# Mutations in an antibody Fv modelled against a Cro/C1-type HTH domain

The target is a bacterial Cro/C1-type HTH DNA-binding domain-containing protein.

Target sequence: MNKLKLKSFMVLNCDTLETLSKALGITTVTLCYKMNEYKGSEFKQSEIASIKERYNLTPKEIEEIFFN

Starting Fv, numbered sequentially along each chain: VH: QVQLQQSGPELVRPGVSVKISCKGSGYTFTKYYMHWVKQSHAESLEWIGVIDPEDGETNYNQKFKDKATMTVDISSSTAYLELARLTSEDSAIYYCARSKSRRSPMLYWGQGTLVTVSS VL: DIVMTQTPKFLLVSAGDKVTITCKASQSVDESLTWYQQKPGQSPKLLIYYASFQRAGVPDRFTGSGYGTDFTFTISTVQAEDLAVYFCQQFYGDTATFGGGTKVEIK

Here is the predicted structure of the unmutated complex.
Amino acid sequence: MNKLKLKSFMVLNCDTLETLSKALGITTVTLCYKMNEYKGSEFKQSEIASIKERYNLTPKEIEEIFFN
Amino acid sequence: QVQLQQSGPELVRPGVSVKISCKGSGYTFTKYYMHWVKQSHAESLEWIGVIDPEDGETNYNQKFKDKATMTVDISSSTAYLELARLTSEDSAIYYCARSKSRRSPMLYWGQGTLVTVSS
Amino acid sequence: DIVMTQTPKFLLVSAGDKVTITCKASQSVDESLTWYQQKPGQSPKLLIYYASFQRAGVPDRFTGSGYGTDFTFTISTVQAEDLAVYFCQQFYGDTATFGGGTKVEIK
Repeated sequence: MNKLKLKSFMVLNCDTLETLSKALGITTVTLCYKMNEYKGSEFKQSEIASIKERYNLTPKEIEEIFFN
Repeated sequence: QVQLQQSGPELVRPGVSVKISCKGSGYTFTKYYMHWVKQSHAESLEWIGVIDPEDGETNYNQKFKDKATMTVDISSSTAYLELARLTSEDSAIYYCARSKSRRSPMLYWGQGTLVTVSS
Repeated sequence: DIVMTQTPKFLLVSAGDKVTITCKASQSVDESLTWYQQKPGQSPKLLIYYASFQRAGVPDRFTGSGYGTDFTFTISTVQAEDLAVYFCQQFYGDTATFGGGTKVEIK
């Protein structure tokens, strides 16, 4: 996943690791692990869907962040 | 841009083996999983398996476990599918496809390699 | 293996019609379902993934929905260039499996 691109959307939407992790229903530690792909950690579909809705991401932006 | 370029068509006799290739470009080859898919006819797609190029670890569809062998050559960014002891039932188009993880969408596909087993 | 039952097998429609294709899984695949379009002579193209996520560059007329075992793919206003075979595919299990395909022809 593209950590820098996700962080840019967080800044634009006034999010921190705490506010985004709360919105996803996960811990801040878990969010960090997923963003760094620590031990193969990855976002679930429900978490990607929540980020899509929260930041109004286009299909291109979703692919650039999570699947490229 | 991500591109998967497959080797050309194969016309082979029954009983021999064939090895087809899929070269990945425009991305870091070892960071993504490679899948192989068989198309016997217009309405028949079958997943053969997936390989992790980083360590060569494979997961095969049980149906293909004794037919297909997936390997990679990291230095050339190329995945290989070898089909053993060919019969007419192996005549098909074979695709490679890339995913980010073992169980994630296959967003990028090769152009396909036609394998024809003559009688 | 998770069996994907895709219906209908064939549709003959007019341009402007709504197309609806369904896939039923033999067990829950949550939202781990993909829809492909394969035009004659081409490789499959992923249109929809995670049941409802639209691939970048895919026209808005293509949508997907569903969760668990029942999934629907829709072309809201079919066009002549939509002539293709459409497949569903699950990626939930250890072995990915495809539906039997739906051939869409335009009058």

All structures, and all judgments of whether a mutation strengthens, weakens or maintains binding, are computed rather than measured.

## 1. Heavy-chain R98P

The starting Fv is the first baseline. Its heavy-chain Arg98, at the base of CDR-H3, only grazes target Phe67 and the C-terminal Asn68. With proline here, the mutant ranks far lower.

No reliable model of the complex emerges. So slight a contact hardly explains the drop. Proline restricts the backbone and lacks an amide hydrogen, so it may distort the base of the loop.

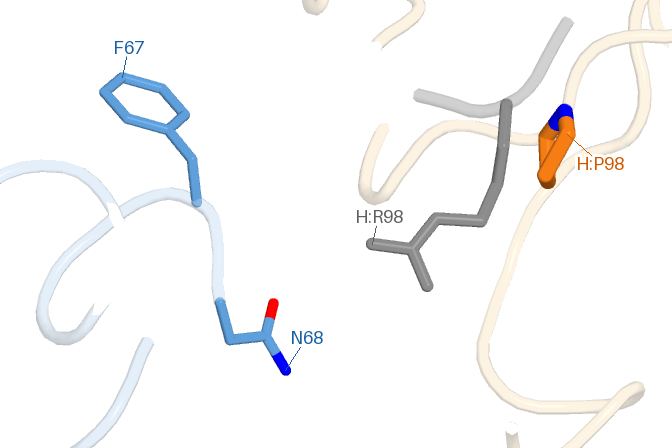
Heavy-chain R98P beside target Phe67 and Asn68, with the old side chain gray, the new one orange and target residues blue. Here and below, any dashes link polar atoms that lie close in one sampled model; a bond that most other predictions lack is treated as absent in the text.

## 2. Light-chain F53W

Light-chain Phe53 in CDR-L2 lies against Gln45, Ile48 and Ala49 on a target helix. When it becomes tryptophan, predicted affinity rises sharply, and the mutant becomes the baseline.

Trp53 keeps those contacts and also reaches target Ile62. The larger indole ring probably covers more of this mostly nonpolar patch, spanning the gap between two helical segments.

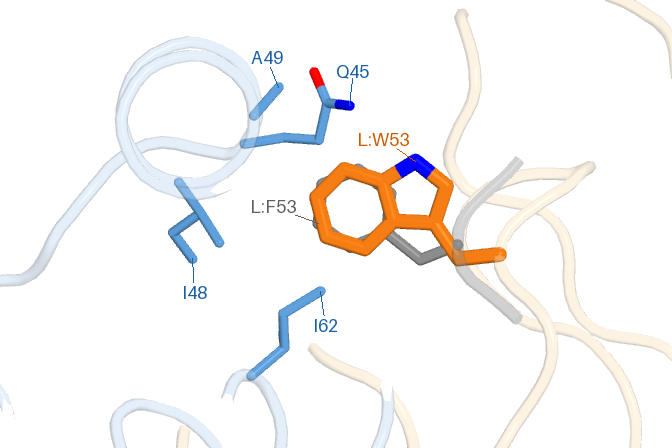
Light-chain F53W with target Gln45, Ile48, Ala49 and Ile62.

## 3. Heavy-chain K100V and Y108L, light-chain Y49W

In the baseline's CDR-H3, heavy-chain Lys100 forms a salt bridge with target Glu37 and rests on Phe67, while heavy-chain Tyr108 hydrogen-bonds to Asn68. Light-chain Tyr49, a framework residue, also contacts Phe67. The calculation strongly disfavors the triple mutant.

Its binding mode is uncertain. Valine cannot form the salt bridge, leucine cannot supply the side-chain hydrogen bond, and tryptophan may crowd Phe67. Any of these could contribute.

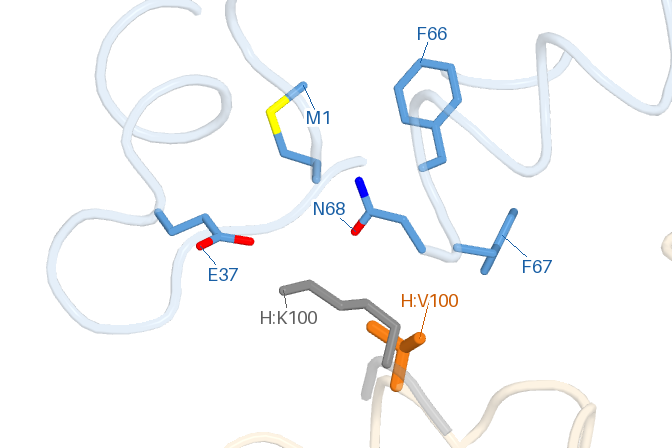
Heavy-chain K100V with target Met1, Glu37, Phe66, Phe67 and Asn68.

## 4. Heavy-chain K100R, light-chain W53F and A96P

Heavy-chain Lys100, the partner of target Glu37 and Phe67, becomes arginine. Light-chain Trp53, which covers Gln45, Ile48, Ala49 and Ile62, reverts to phenylalanine, and light-chain Ala96 in CDR-L3, with no consistent target contact, becomes proline. This mutant is expected to be a much weaker binder.

Arg100 keeps the lysine's contacts and Pro96 stays off the target, but Phe53 retains only Ala49. New contacts from heavy-chain Ser104 to Phe67 and Leu107 to Glu63 do not compensate. Mutant 2 suggests that losing the indole is costly, although the other mutations may add to the penalty.

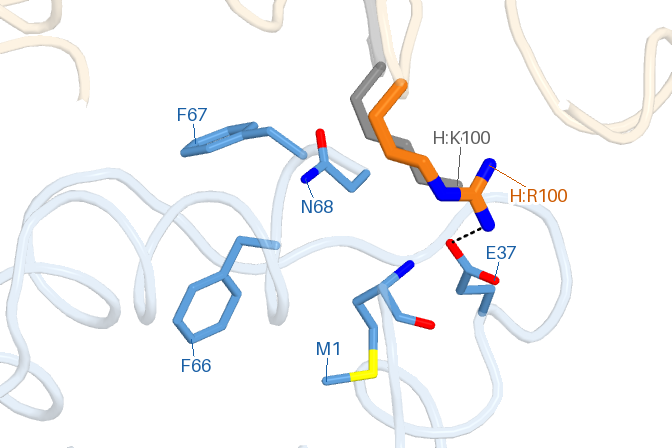
Heavy-chain K100R near target Met1, Glu37, Phe66, Phe67 and Asn68.

## 5. Heavy-chain Y32F and K100R, light-chain E31N

Heavy-chain Tyr32 in CDR-H1 lies against target Asn68 and hydrogen-bonds to its backbone. Heavy-chain Lys100 engages Glu37 and Phe67, and light-chain Glu31 in CDR-L1 touches Gln45. Predicted affinity is essentially unchanged when all three are replaced, and the baseline stays.

Phe32 keeps the packing without the hydrogen bond, Arg100 preserves the lysine's contacts, and Asn31 hydrogen-bonds to Gln45. Heavy-chain Arg98 also gains a hydrogen bond to Asn68, and light-chain Trp53 reaches Lys52. The mutations may each be neutral, or their effects may cancel.

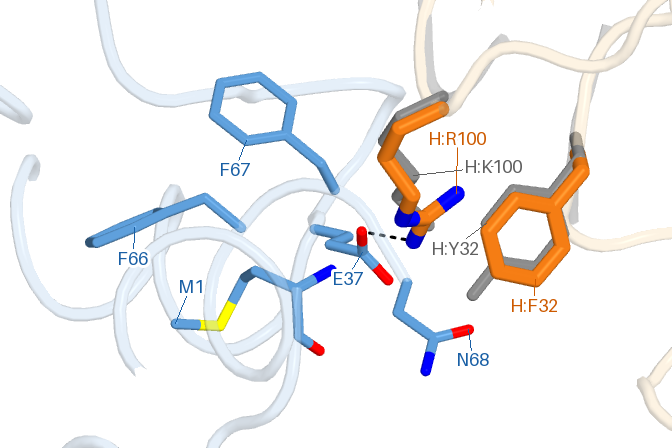
Heavy-chain K100R and Y32F with target Met1, Glu37, Phe66, Phe67 and Asn68.

## 6. Heavy-chain R98I and Y108F, light-chain A56S

In the baseline, heavy-chain Arg98 hydrogen-bonds to the backbone of target Phe67, and heavy-chain Tyr108 to Asn68. Light-chain Ala56 in CDR-L2 sits against Pro59 and Lys60, with a hydrogen bond from its backbone to Glu63. Replacing all three gives a mutant that ranks far lower.

The model cannot place this Fv with confidence. Isoleucine and phenylalanine remove polar groups that hold the target's C-terminus, and serine adds a hydroxyl at a close contact. Their separate effects are unknown.

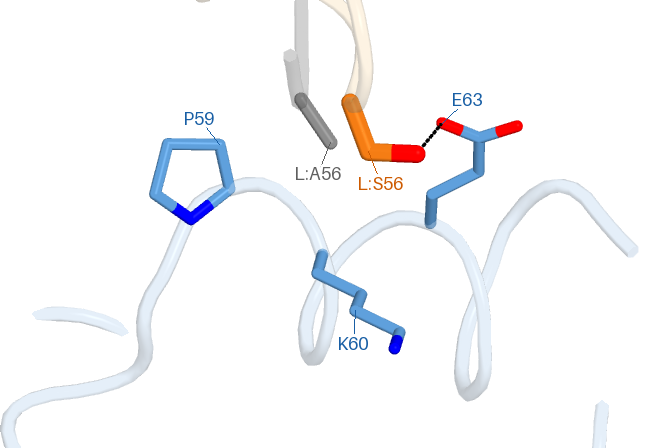
Light-chain A56S with target Pro59, Lys60 and Glu63.

## 7. Heavy-chain K100R

Here the only mutation is at heavy-chain Lys100, which pairs with target Glu37 and leans on Phe67. Predicted affinity falls.

Arg100 makes the same salt bridge and the same packing contact, so the contacts do not explain the loss. The broader guanidinium group may fit less comfortably among these neighbors.

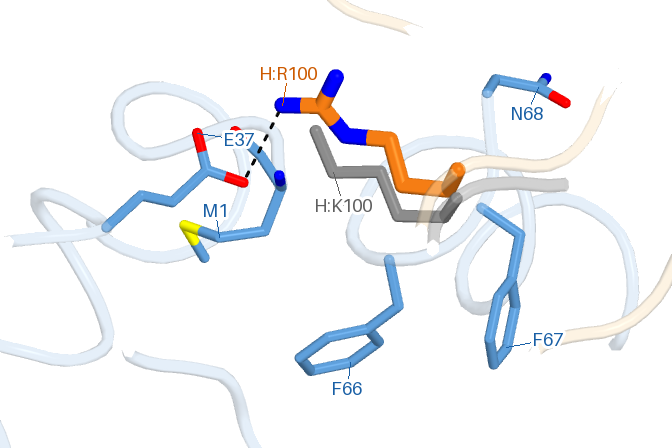
Heavy-chain K100R shown with target Met1, Glu37, Phe66, Phe67 and Asn68.

## 8. Heavy-chain S101R

Heavy-chain Ser101 in CDR-H3 hydrogen-bonds to Glu42 in a target loop. The arginine mutant is disfavored by the calculation.

Arg101 lies along Glu42, forms a salt bridge with it and hydrogen-bonds to the backbone of Phe66. Heavy-chain Leu107 also gains contact with Glu63, and light-chain Trp53 with Lys52. The added contacts leave the result unexplained, though desolvating and ordering a long charged side chain may cost more than they return.

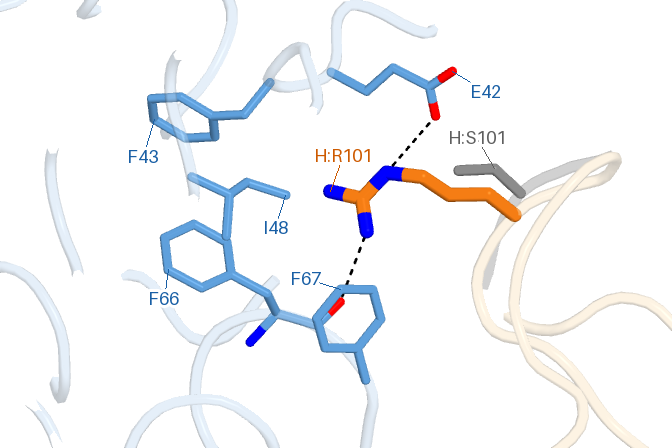
Heavy-chain S101R with target Glu42, Phe43, Ile48, Phe66 and Phe67.

## 9. Heavy-chain L107I

Heavy-chain Leu107 in CDR-H3 is one of the residues surrounding target Phe67. With isoleucine in its place, the Fv is expected to be a weaker binder.

Ile107 still touches Phe67, so no lost contact accounts for the difference. Branching closer to the backbone may give a poorer fit against the ring or within the loop.

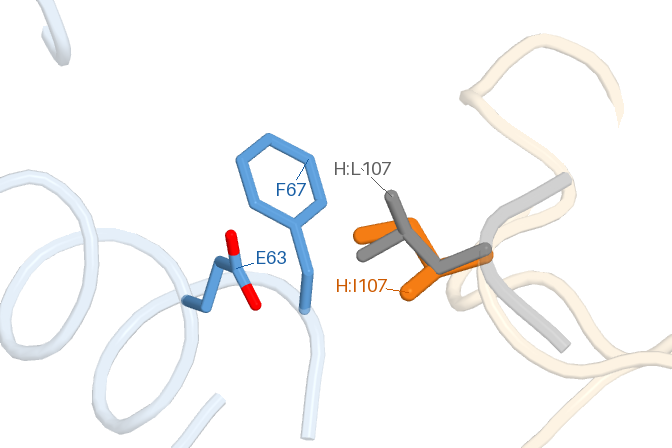
Heavy-chain L107I with target Glu63 and Phe67.

## 10. Heavy-chain S101K and S104Q, light-chain W53F

Heavy-chain Ser101 hydrogen-bonds to target Glu42, whereas Ser104 in the same loop has no persistent partner. Light-chain Trp53 covers Gln45, Ile48, Ala49 and Ile62. With these three replaced, predicted affinity falls steeply.

Lys101 pairs with Glu37, and heavy-chain Lys100 loses its own salt bridge to that residue. Gln104 takes over the hydrogen bond to Glu42, and light-chain Ser52 gains one to Gln45. Meanwhile, Phe53 no longer reaches Ile62, and heavy-chain Leu107 leaves Phe67. The polar contacts are largely reshuffled while nonpolar packing is lost, which plausibly explains the decline.

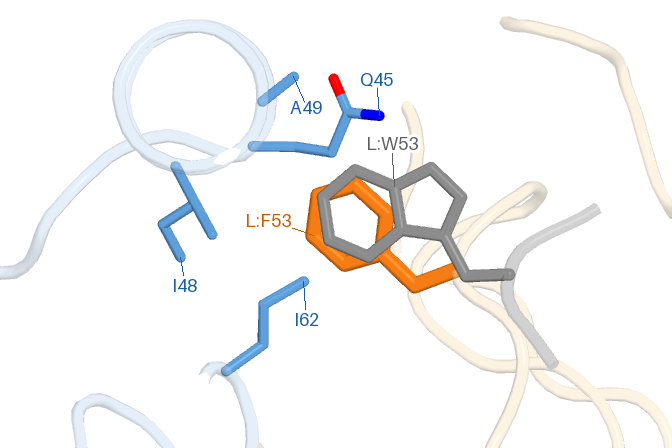
Light-chain W53F with target Gln45, Ile48, Ala49 and Ile62.

## 11. Heavy-chain Y32E, K100W and P105Y

Heavy-chain Tyr32 holds target Asn68, Lys100 engages Glu37 and Phe67, and Pro105 in CDR-H3 lies against Phe67. The combined mutant ranks far below the baseline.

No dependable bound structure is obtained. Glutamate would put a negative charge near the target's terminal carboxylate, tryptophan cannot form a salt bridge, and replacing proline may loosen the loop while crowding Phe67. The blame cannot be assigned to any one mutation.

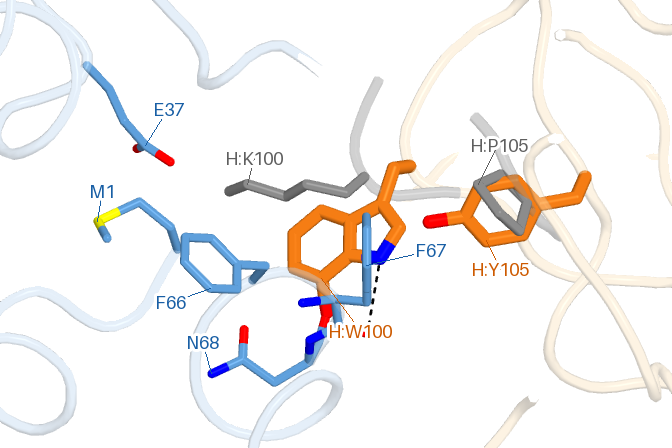
Heavy-chain K100W and P105Y with target Met1, Glu37, Phe66, Phe67 and Asn68.

## 12. Heavy-chain P105I and L107M, light-chain W53I

Heavy-chain Pro105 and Leu107 both contact target Phe67, and light-chain Trp53 spans the patch from Gln45 to Ile62. All three become other nonpolar residues. The result is strongly disfavored by the calculation.

The Fv finds no well-defined position on the target. Hydrophobic character alone seems insufficient: isoleucine lacks both the indole's broad face and proline's backbone constraint, and methionine is more flexible than leucine.

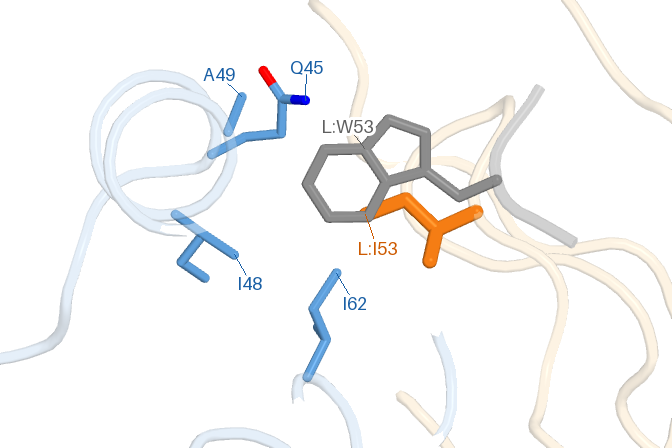
Light-chain W53I with target Gln45, Ile48, Ala49 and Ile62.

## 13. Heavy-chain Y32F

This mutation removes only the hydroxyl of heavy-chain Tyr32, which packs against target Asn68 and hydrogen-bonds to its backbone. The mutant ranks higher and is carried forward as the baseline.

Phe32 keeps the packing, and heavy-chain Arg98 gains a hydrogen bond to Asn68, as in mutant 5. Removing the hydroxyl may give the arginine better access to the C-terminus. In mutant 5, this benefit was possibly offset by K100R.

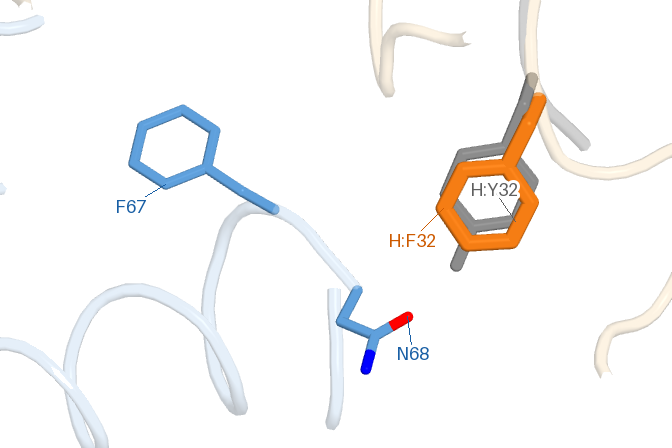
Heavy-chain Y32F with target Phe67 and Asn68.

## 14. Heavy-chain K100R and S101R, light-chain E31A

Heavy-chain Lys100 contacts target Glu37 and Phe67, heavy-chain Ser101 hydrogen-bonds to Glu42, and light-chain Glu31 rests on Gln45. Relative to the Phe32 baseline, this mutant is expected to bind more weakly.

Arg100 retains the lysine's contacts, Arg101 packs and forms a salt bridge with Glu42, and Ala31 scarcely reaches Gln45. Each arginine was disfavored alone on the previous baseline, so both may contribute, as may the diminished Gln45 contact.

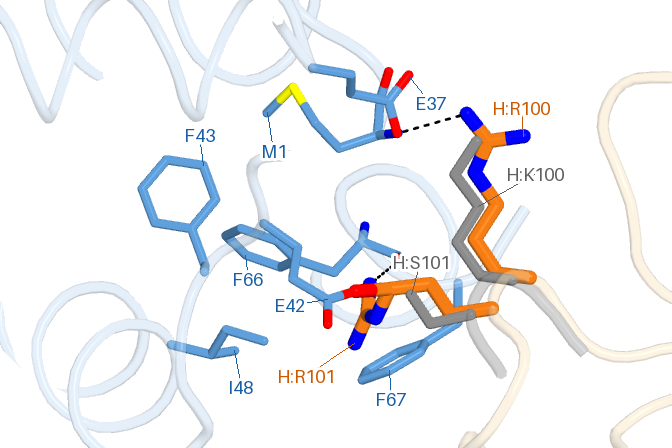
Heavy-chain K100R and S101R with target Met1, Glu37, Glu42, Phe43, Ile48, Phe66 and Phe67.

## 15. Heavy-chain K100R, S104Y and L107F

All three mutations lie in CDR-H3, where heavy-chain Lys100 engages target Glu37 and Phe67, Ser104 makes no lasting contact, and Leu107 touches Phe67. Predicted affinity rises, and the mutant becomes the baseline.

Arg100 keeps the lysine's contacts and adds Phe66. Tyr104 lies against Glu42 and Phe67 and hydrogen-bonds to the backbone of Phe43, while Phe107 contacts both Glu63 and Phe67. Light-chain Trp53 loses its contact with Gln45. Fuller aromatic enclosure of Phe67 is a likely source of the gain, since K100R alone was disfavored earlier, but neither new ring is tested separately.

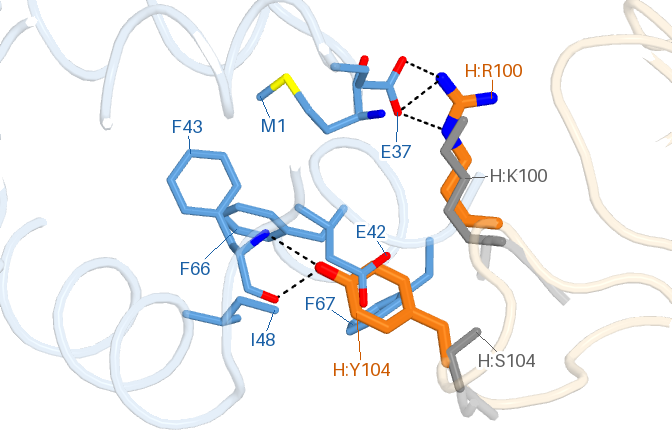
Heavy-chain K100R and S104Y with target Met1, Glu37, Glu42, Phe43, Ile48, Phe66 and Phe67.

## 16. Light-chain Y50Q

Light-chain Tyr50 in CDR-L2 lies against both Gln45 and Phe67 of the target. With glutamine here, the mutant ranks far lower, and the baseline is retained.

Gln50 keeps the Gln45 contact but loses Phe67, and heavy-chain Tyr104 loses its packing on Glu42. The tyrosine ring probably forms one wall around Phe67 and may also help position CDR-H3, roles that a flexible amide fills poorly.

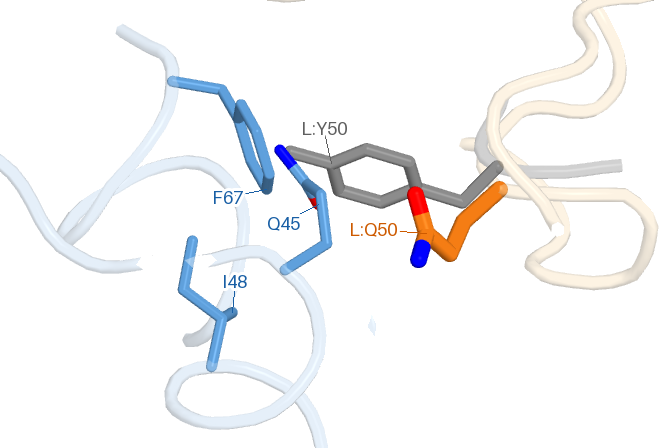
Light-chain Y50Q with target Gln45, Ile48 and Phe67.

## The best design and what the target favors

Mutant 15 is the best design overall, carrying heavy-chain Y32F, K100R, S104Y and L107F with light-chain F53W. It ranks far above the starting Fv, and its interface is predicted with confidence.

Its sequence is: VH: QVQLQQSGPELVRPGVSVKISCKGSGYTFTKFYMHWVKQSHAESLEWIGVIDPEDGETNYNQKFKDKATMTVDISSSTAYLELARLTSEDSAIYYCARSRSRRYPMFYWGQGTLVTVSS VL: DIVMTQTPKFLLVSAGDKVTITCKASQSVDESLTWYQQKPGQSPKLLIYYASWQRAGVPDRFTGSGYGTDFTFTISTVQAEDLAVYFCQQFYGDTATFGGGTKVEIK

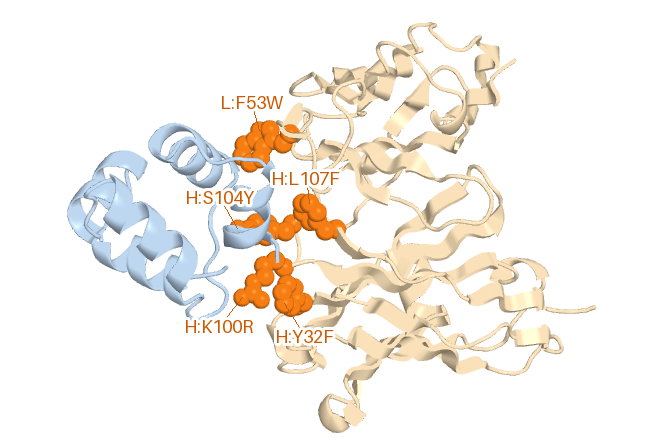
The whole final complex, with the target pale blue, the Fv pale orange and side chains that differ from the start as orange spheres.

The predictions favor surrounding target Phe67 with rings: heavy-chain Tyr104, Pro105 and Phe107, and light-chain Tyr49 and Tyr50. The neighboring patch of Ile48, Ala49, Lys52 and Ile62 prefers a broad aromatic face, best supplied by light-chain Trp53. Against target Asn68, phenylalanine is favored over tyrosine at heavy-chain position 32.

At the polar edges, the best model has a basic residue at heavy-chain position 100 for Glu37 and a small hydrogen-bonding serine at 101 for Glu42. Arginine at 100 is part of an improvement only alongside Tyr104 and Phe107. Light-chain Ala56 fits against Pro59 and Lys60 and offers its backbone to Glu63, although its replacement is never tested alone.

The calculations argue against shrinking light-chain Trp53 or replacing light-chain Tyr50 with glutamine. In the heavy chain, they disfavor proline at 98, isoleucine at 107 and arginine at 101, even though that arginine adds a salt bridge. Overall, well-fitted aromatic packing is favored over additional charge.